The starting design was a helical minibinder of 91 residues, modelled against YcgR, a flagellar brake protein that binds c-di-GMP.

Target sequence: MNIKELKIGDPLEIELVEVKNRSKHMIVSQLIDIKGDLLVINNPLKRGIPYPLREGQQIKIIFYREEKGIFSFLAEIYKKLQGRLTIYTVKALCEPEKIQRRYFFRLDAILKVTLRDLSEDEVIESFTKDISGGGMKLISKKTFPEGSIMECTLFFRDHDKVTFTGEVIRSIKNPETNEFELGIRYKDIGEGVRNQIISFIFERQRLLRKKGLI

Starting binder: GIFELAEKIVEALEELGVPRYVLEQIVEEFKEVGGNPLYLAYAGMYLAVKYVPGMDEKVEEIYQKYKENPDENAIKAAEELLEALEEKLNQ

A model of the two together, with the target as the first chain:
Amino acid sequence: MNIKELKIGDPLEIELVEVKNRSKHMIVSQLIDIKGDLLVINNPLKRGIPYPLREGQQIKIIFYREEKGIFSFLAEIYKKLQGRLTIYTVKALCEPEKIQRRYFFRLDAILKVTLRDLSEDEVIESFTKDISGGGMKLISKKTFPEGSIMECTLFFRDHDKVTFTGEVIRSIKNPETNEFELGIRYKDIGEGVRNQIISFIFERQRLLRKKGLI
Amino acid sequence: GIFELAEKIVEALEELGVPRYVLEQIVEEFKEVGGNPLYLAYAGMYLAVKYVPGMDEKVEEIYQKYKENPDENAIKAAEELLEALEEKLNQ
Repeated sequence: MNIKELKIGDPLEIELVEVKNRSKHMIVSQLIDIKGDLLVINNPLKRGIPYPLREGQQIKIIFYREEKGIFSFLAEIYKKLQGRLTIYTVKALCEPEKIQRRYFFRLDAILKVTLRDLSEDEVIESFTKDISGGGMKLISKKTFPEGSIMECTLFFRDHDKVTFTGEVIRSIKNPETNEFELGIRYKDIGEGVRNQIISFIFERQRLLRKKGLI
Repeated sequence: GIFELAEKIVEALEELGVPRYVLEQIVEEFKEVGGNPLYLAYAGMYLAVKYVPGMDEKVEEIYQKYKENPDENAIKAAEELLEALEEKLNQ
């Protein structure tokens, strides 16, 4: 994908590079012009409200092409142009690349999860990075082969817990911490337990929104 | 059935501006969780609040009405969400 394949009128999603916890609300804009090496975008909106950007700020621009997928590129805000309409000029810092984006109903949360390999008796403590109704990402000091089946106990609070079977579908070592990011897909989970997880996710998101934290 | 209700909710969300690729991924997960009705209701409410201006209050009303027995009322919550989305389309 090449920057020159962008089209005037393209809907754009903006992802803030400097934010540790990505916003739960999509920031949207639209490509309104191309002037040489600069892209001109309309005033970004978050939940329908103008979202100000700063000159020099780095952002990730995301766009969609039917039948080709989702693409992103890094860009930098060059100038904010205020007049009858607020617009921004941005400079692409790289060519667009195809990305895999999961928009599962998920919660970024740190929850304790204990793991027991069904072939072994050792119990390993881990913590979620995020959680959904179909799976979770864990940070663990130990790894397991992809395809491993684990007994997972997830703790919502000190006294609230659920147990289910999960499959390790991905393991990535963080070379800086020597910890592993494990992707777990729920494999043998009762629907009541799944519904407890789904309800927890929605309630926590709702509360965080009311507090303005997401 | 539940898949017909899901189809209507997804169509309403798309007409209200939720990007197609987001909806495609939510539909994929909905199938992966076995067409779970609570997933449909809560994922739908999540998308409505995230992408559709002015849905926060209505979604809160539906959630509060059914939160004490969400398993039993998941389909009712999804149906009320659909009604709210359709009302929004007529504004």

The binder's second helix lay along a target loop containing Tyr103, Phe104 and Phe105. Its third helix covered Phe105 and a target helix bearing Ile198 and Phe202, while its fourth and fifth added salt bridges and hydrogen bonds. Nothing was measured in a lab: every structure and effect described here was a computer prediction.

## Variant 1: positions 29 and 38

This variant changed Glu29 to Thr and Leu38 to Pro. Glu29 had touched the target's Phe104 and hydrogen-bonded to its Gly134 backbone, while Leu38 had rested on target Asn195 and Ile198. The model's guess was that the pair weakened binding, so the starting design remained the current lead.

No reliable pose emerged. Threonine may have been too short to reach the target backbone, and proline may have disturbed the third helix.

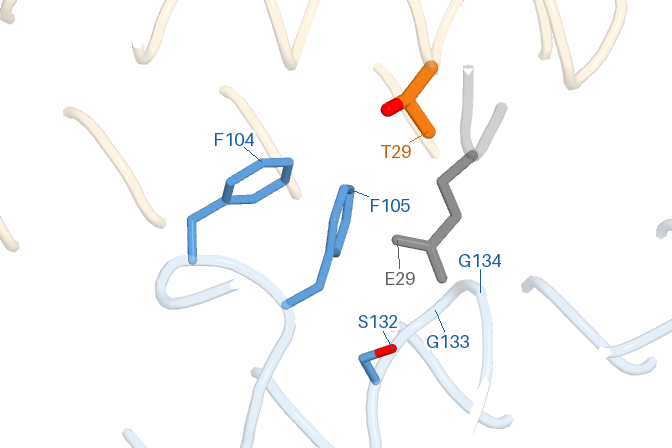
Glu29 to Thr, with the old side chain in gray, the new one in orange, and target residues including Phe104 and Gly134 in blue. The close-ups each come from a single predicted structure, whose polar contacts are dashed; the description keeps to bonds found in a majority of the models.

## Variant 2: positions 25 and 42

Next came Gln25 to Glu and Tyr42 to Gln. Gln25 had hydrogen-bonded to the target backbone at Arg101 and Tyr103, and Tyr42 had contacted target Phe105, Ile198, Ser199 and Phe202. Predicted binding was about level with the current lead, and neither mutation was kept.

The binder sat differently, however, with Glu25 forming a salt bridge to target Arg47 and Gln42 touching target Pro50. The tie therefore said little about what the original pose could tolerate.

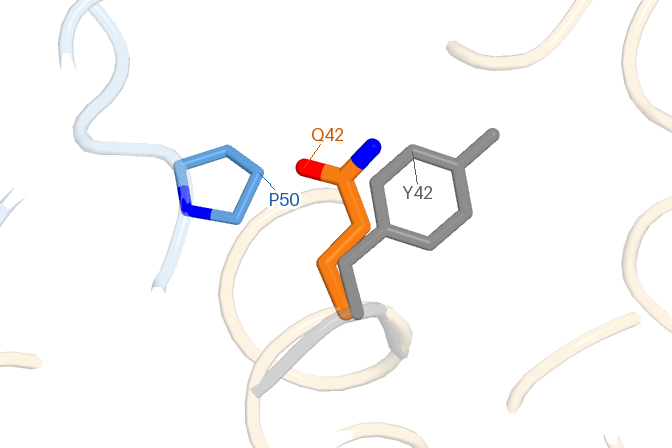
Tyr42 to Gln beside target Pro50, with the old binder overlaid on the variant's pose.

## Variant 3: positions 39 and 42

Tyr39 to Arg and Tyr42 to Ile replaced two rings that had both leaned on the target's Phe105 and Ile198. Given these mutations, the model expected greatly diminished binding relative to the current lead.

It could not place the binder with confidence. A charge and a smaller side chain were probably poor substitutes for two aromatic rings over this hydrophobic patch.

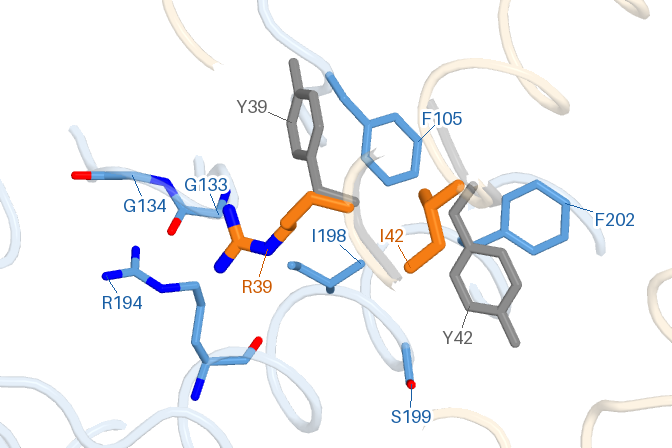
Tyr39 to Arg and Tyr42 to Ile, overlaid on the earlier pose near target Phe105, Ile198 and Phe202.

## Variant 4: positions 32 and 38

Glu32 to Ile altered a residue with no consistent target contact, and Leu38 to Lys altered the partner of target Asn195 and Ile198. Compared with the current lead, the pair produced far looser predicted binding.

The binder's placement was uncertain. Burying lysine's charge against target Ile198 could have been costly, although the mutation at 32 may also have mattered.

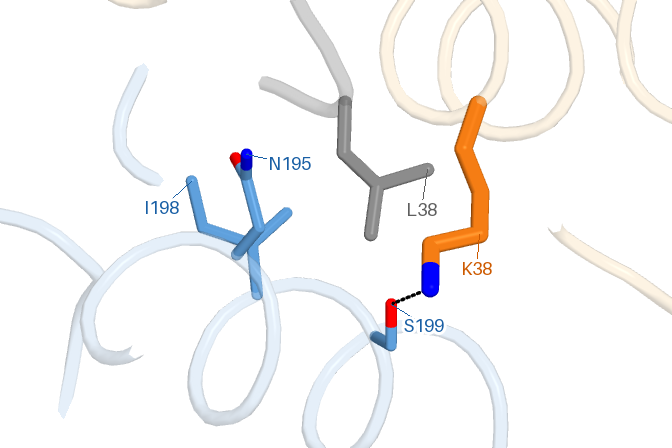
Leu38 to Lys beside target Asn195, Ile198 and Ser199.

## Variant 5: positions 24 and 51

Here the mutations were Glu24 to Asp and Tyr51 to Pro. Glu24 had only grazed the target's Tyr64, while Tyr51 had lain against its Met26. The prediction was that they weakened binding sharply against the current lead.

There was no dependable pose to inspect. Proline lacks the backbone NH that helices use for hydrogen bonding, so it may have distorted the third helix as well as removing a ring.

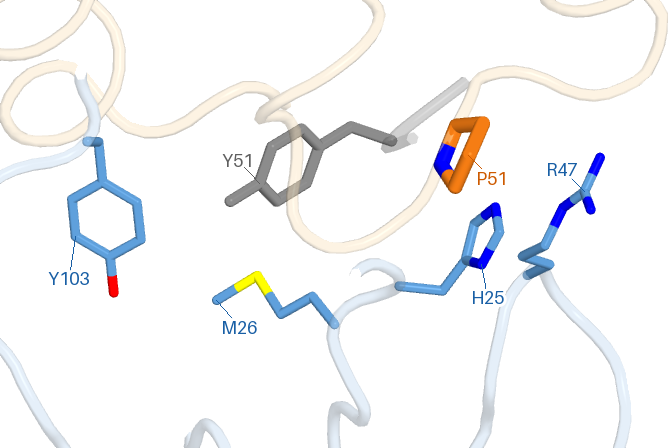
Tyr51 to Pro, overlaid on the earlier pose near target His25 and Met26.

## Variant 6: positions 42 and 63

Tyr42 to Arg and Tyr63 to Phe changed two neighbors of the target's Phe202. Tyr63 had also touched target Arg206 and hydrogen-bonded to Glu203. The model flagged this variant as probably much looser than the current lead.

Its contacts could not be trusted. Arginine plausibly fitted badly among the hydrophobic groups around position 42, and phenylalanine lacked the hydroxyl for hydrogen bonding at 63.

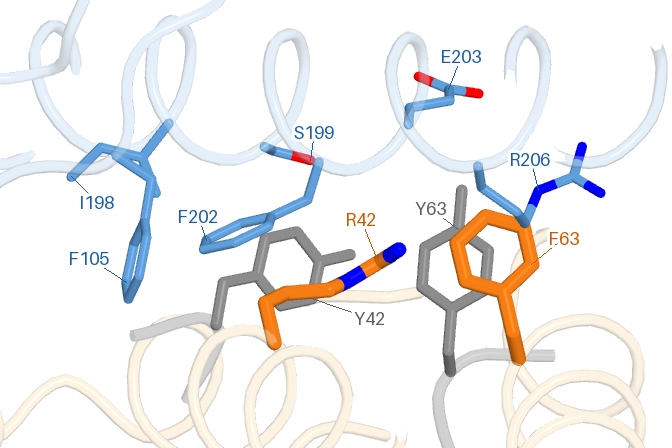
Tyr42 to Arg and Tyr63 to Phe, with target Phe105, Phe202, Glu203 and Arg206.

## Variant 7: positions 29 and 60

Glu29 to Arg and Glu60 to Leu replaced two acidic residues. Glu29 had reached the target's Gly134 backbone, and Glu60 had formed salt bridges with target Arg206 and Lys210. With both replaced, binding was expected to fall far below that of the current lead.

No convincing arrangement was found. Leucine could not form those salt bridges, and arginine was probably a poor replacement for a hydrogen-bond acceptor.

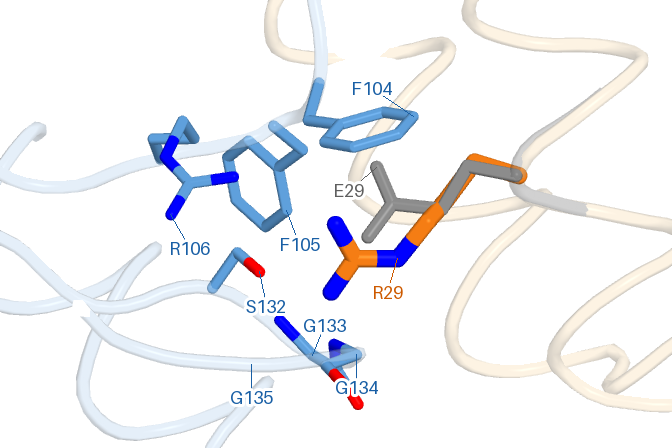
Glu29 to Arg, overlaid on the earlier pose near target Phe104, Arg106 and Gly134.

## Variant 8: positions 38 and 71

Leu38 to Asn and Asp71 to Glu both involved the target's Asn195, which Leu38 had touched and Asp71 had hydrogen-bonded. Set against the current lead, they gave looser computed binding.

The pose was unresolved. Asparagine likely offered nearby target Ile198 less nonpolar surface, and glutamate's extra carbon may have misaligned the hydrogen bond.

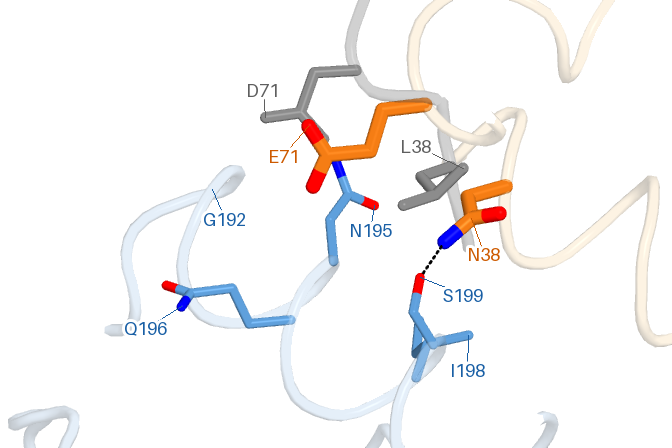
Leu38 to Asn and Asp71 to Glu around target Asn195 and Ile198.

## Variant 9: positions 38 and 50

Leu38 to Gln, facing target Asn195 and Ile198, came with Lys50 to Tyr. Lys50 had touched the target's Lys24 and His25, hydrogen-bonding to the backbone of the former. The model's estimate was weaker binding than the current lead's.

It settled on no clear pose. A polar amide at 38 and a bulky ring at 50 were both possible causes.

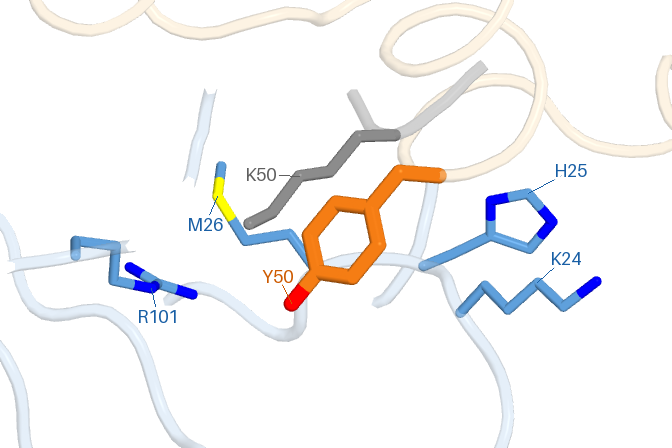
Lys50 to Tyr near target Lys24, His25 and Met26.

## Variant 10: positions 38 and 45

Leu38 to Ala and Met45 to Pro both fell in the third helix, where Leu38 had met target Asn195 and Ile198, and Met45 target Phe202. The prediction marked the pair as probably far looser than the current lead.

The binder could not be reliably positioned. Alanine presumably left a gap, while a mid-helix proline may have bent a large part of the binding surface.

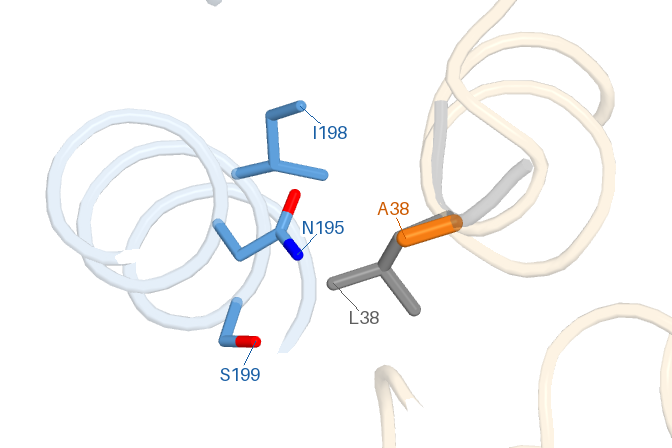
Leu38 to Ala, overlaid on the earlier pose beside target Asn195 and Ile198.

## Variant 11: positions 29 and 39

Glu29 to Arg returned, now with Tyr39 to Asn. Glu29 had contacted the target's Phe104 and Gly134, and Tyr39 its Phe105 and Ile198. Given this combination, the model expected much poorer binding than for the current lead.

Again, no trustworthy contacts emerged. Both variants carrying Arg29 fared badly, but neither isolated it, and losing the ring at 39 could have mattered just as much.

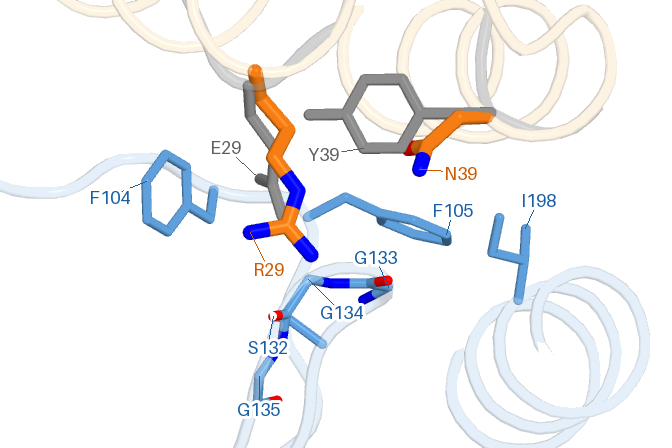
Glu29 to Arg and Tyr39 to Asn, overlaid on the earlier pose near target Phe105, Gly134 and Ile198.

## Variant 12: positions 21 and 47

This variant combined Tyr21 to Leu with Leu47 to Ile. Tyr21 had hydrogen-bonded to the target's Glu13 and touched its Tyr64, Ile70 and Tyr103, whereas Leu47 had no regular target partner. Compared with the current lead, the pair produced far tighter predicted binding, and both mutations were carried forward.

Leu21 now rested against target Glu13, and Ile47 reached target Phe104. The binder's Val22 left target Tyr103 for Met26 and Phe104, while its Gln25 lost Tyr103 and leaned on target Arg101. A smaller residue at 21 may have let the second helix resettle and helped enclose Phe104, but neither mutation could be credited alone.

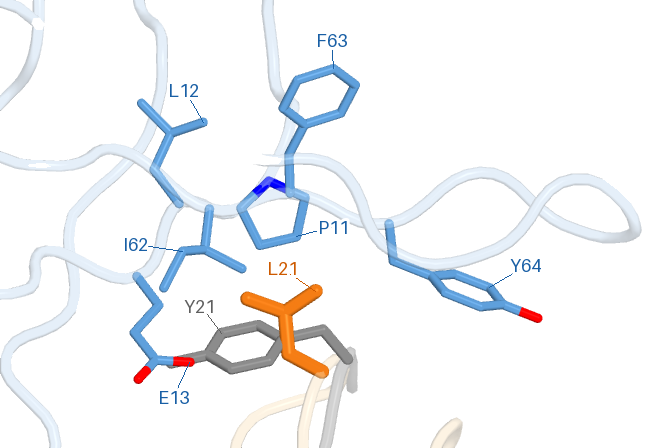
Tyr21 to Leu near target Pro11, Glu13 and Tyr64, with the old binder overlaid on the variant's pose.

## Variant 13: positions 26 and 46

Ile26 to Leu and Tyr46 to Glu followed. In the current lead, Ile26 had just brushed target Phe104, and Tyr46 had contacted target Phe104, Phe105 and Gln205. The model's guess was that the mutations weakened binding greatly.

Leu26 made no lasting contact. Glu46 touched target Phe105, Phe202 and Gln205 and formed a salt bridge with Arg209, but both this position and the binder's Val22 lost Phe104. The new charge pair apparently could not make up for the lost hydrophobic packing.

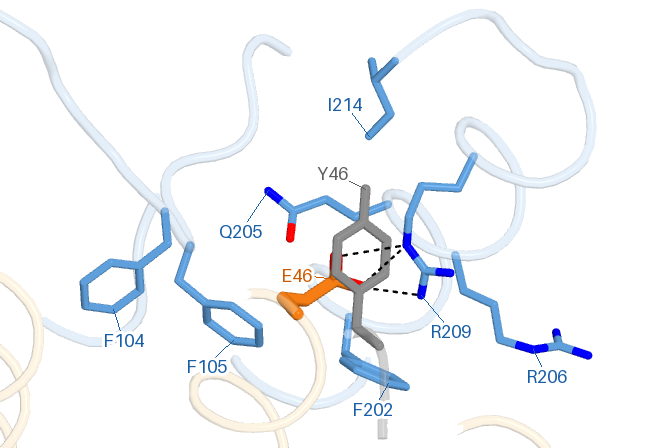
Tyr46 to Glu among target Phe104, Phe105, Phe202 and Arg209.

## Variant 14: positions 29 and 42

Glu29 to Asp removed a carbon, and Tyr42 to Phe removed a hydroxyl. In the current lead, Glu29 had touched target Arg102, and Tyr42 target Phe105, Ser199 and Phe202. The model flagged the result as probably much looser.

Asp29 only skimmed target Phe105, and Phe42 kept Ser199 and Phe202 but lost Phe105. The binder's Leu21 and Val33 also lost touch with target Glu13 and Gly133, respectively. These small trims seemed to have unsettled the fit well beyond their own sites.

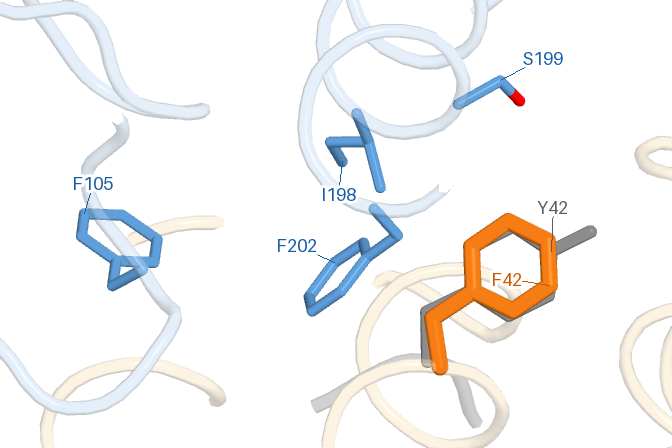
Tyr42 to Phe beside target Phe105, Ser199 and Phe202.

## Variant 15: positions 39 and 46

Tyr39 to Phe and Tyr46 to Trp exchanged one aromatic side chain for another at each site. Both tyrosines had touched target Phe105, with Tyr46 also meeting Phe104 and Gln205. Given these swaps, the model expected improved binding, and the variant became the current lead.

Phe39 added target Ile198 to its contacts, and Trp46 added target Phe202. Elsewhere, the binder's Leu21 gained target Pro11, while Gln25 lost its packing against target Arg101. The broad indole plausibly bridged the target's loop and helix, and phenylalanine may have suited its nonpolar surroundings, though their contributions were not separated.

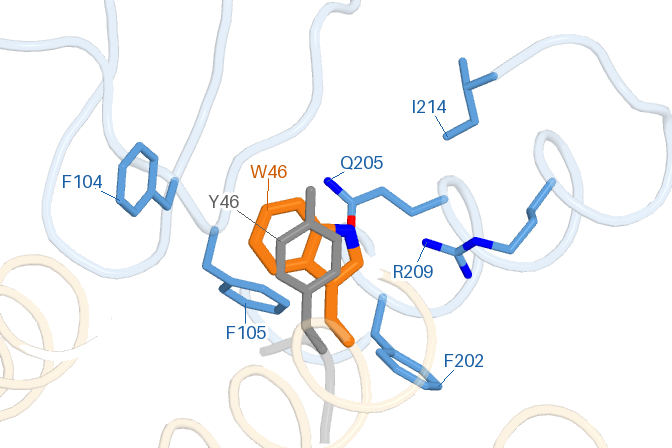
Tyr46 to Trp among target Phe104, Phe105, Phe202 and Gln205.

## Variant 16: positions 50 and 79

Lys50 to Glu and Glu79 to Lys reversed two charges. Lys50 had rested on target Lys24, and Glu79 had made no consistent target contact. Compared with the current lead, the reversals produced looser predicted binding and were dropped.

Glu50 hydrogen-bonded to target His25 and formed salt bridges with target Arg47 and Arg209, while Lys79 stayed unengaged. The binder's Trp46 also gained contact with Arg209. However, its Phe39 and Tyr42 both lost target Ile198, and Glu32 lost a hydrogen bond to target Tyr103. The new polar contacts may have drawn the binder off its hydrophobic seat.

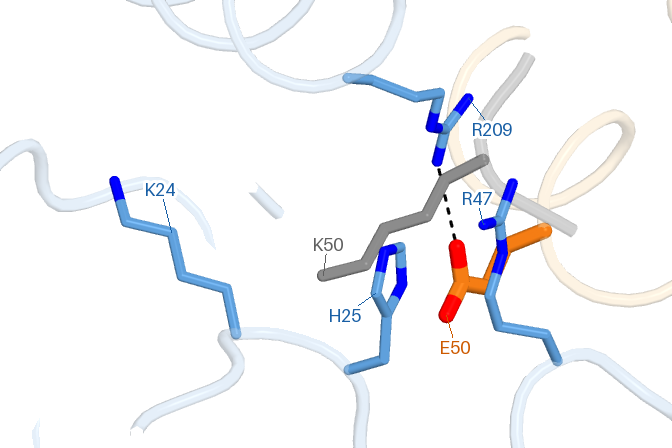
Lys50 to Glu near target Lys24, His25, Arg47 and Arg209.

## What this target wanted

The best design was variant 15, carrying Tyr21 to Leu, Tyr39 to Phe, Tyr46 to Trp and Leu47 to Ile. Its predicted binding was far better than the starting design's, and its interface was modelled with confidence.

Final binder: GIFELAEKIVEALEELGVPRLVLEQIVEEFKEVGGNPLFLAYAGMWIAVKYVPGMDEKVEEIYQKYKENPDENAIKAAEELLEALEEKLNQ

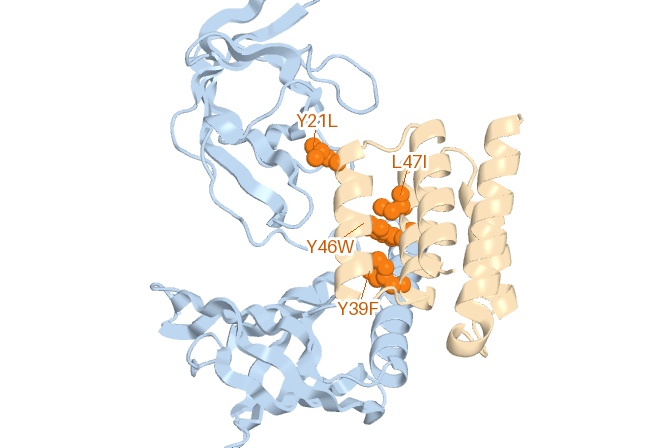
The whole final complex, with the target in pale blue, the binder in pale orange and the mutated side chains as orange spheres.

The predictions favored a hydrophobic face covering the target's Phe104, Phe105, Ile198 and Phe202. On the binder, that meant leucine at 38, phenylalanine at 39, tyrosine at 42 and tryptophan at 46, supported by Val22, Ile26 and Met45. They also favored leucine at 21, against the target strand from Pro11 to Glu13, paired with isoleucine at 47, although Ile47 had no steady target contact in the final model.

Around this center, the favored design kept polar partners: Glu29 reaching the target backbone at Phe104 and Phe105, Asn36 and Asp71 hydrogen-bonding to target Asn195, and Glu60 pairing with target Arg206 and Lys210.

Because mutations always came in pairs, the warnings remained inferences. The predictions argued against prolines in the third helix, small or polar residues at 38, charges at 39, 42 or 46, and shortening Glu29 or reversing its charge. They also disfavored new salt bridges that came at the expense of packing on the target's hydrophobic patch.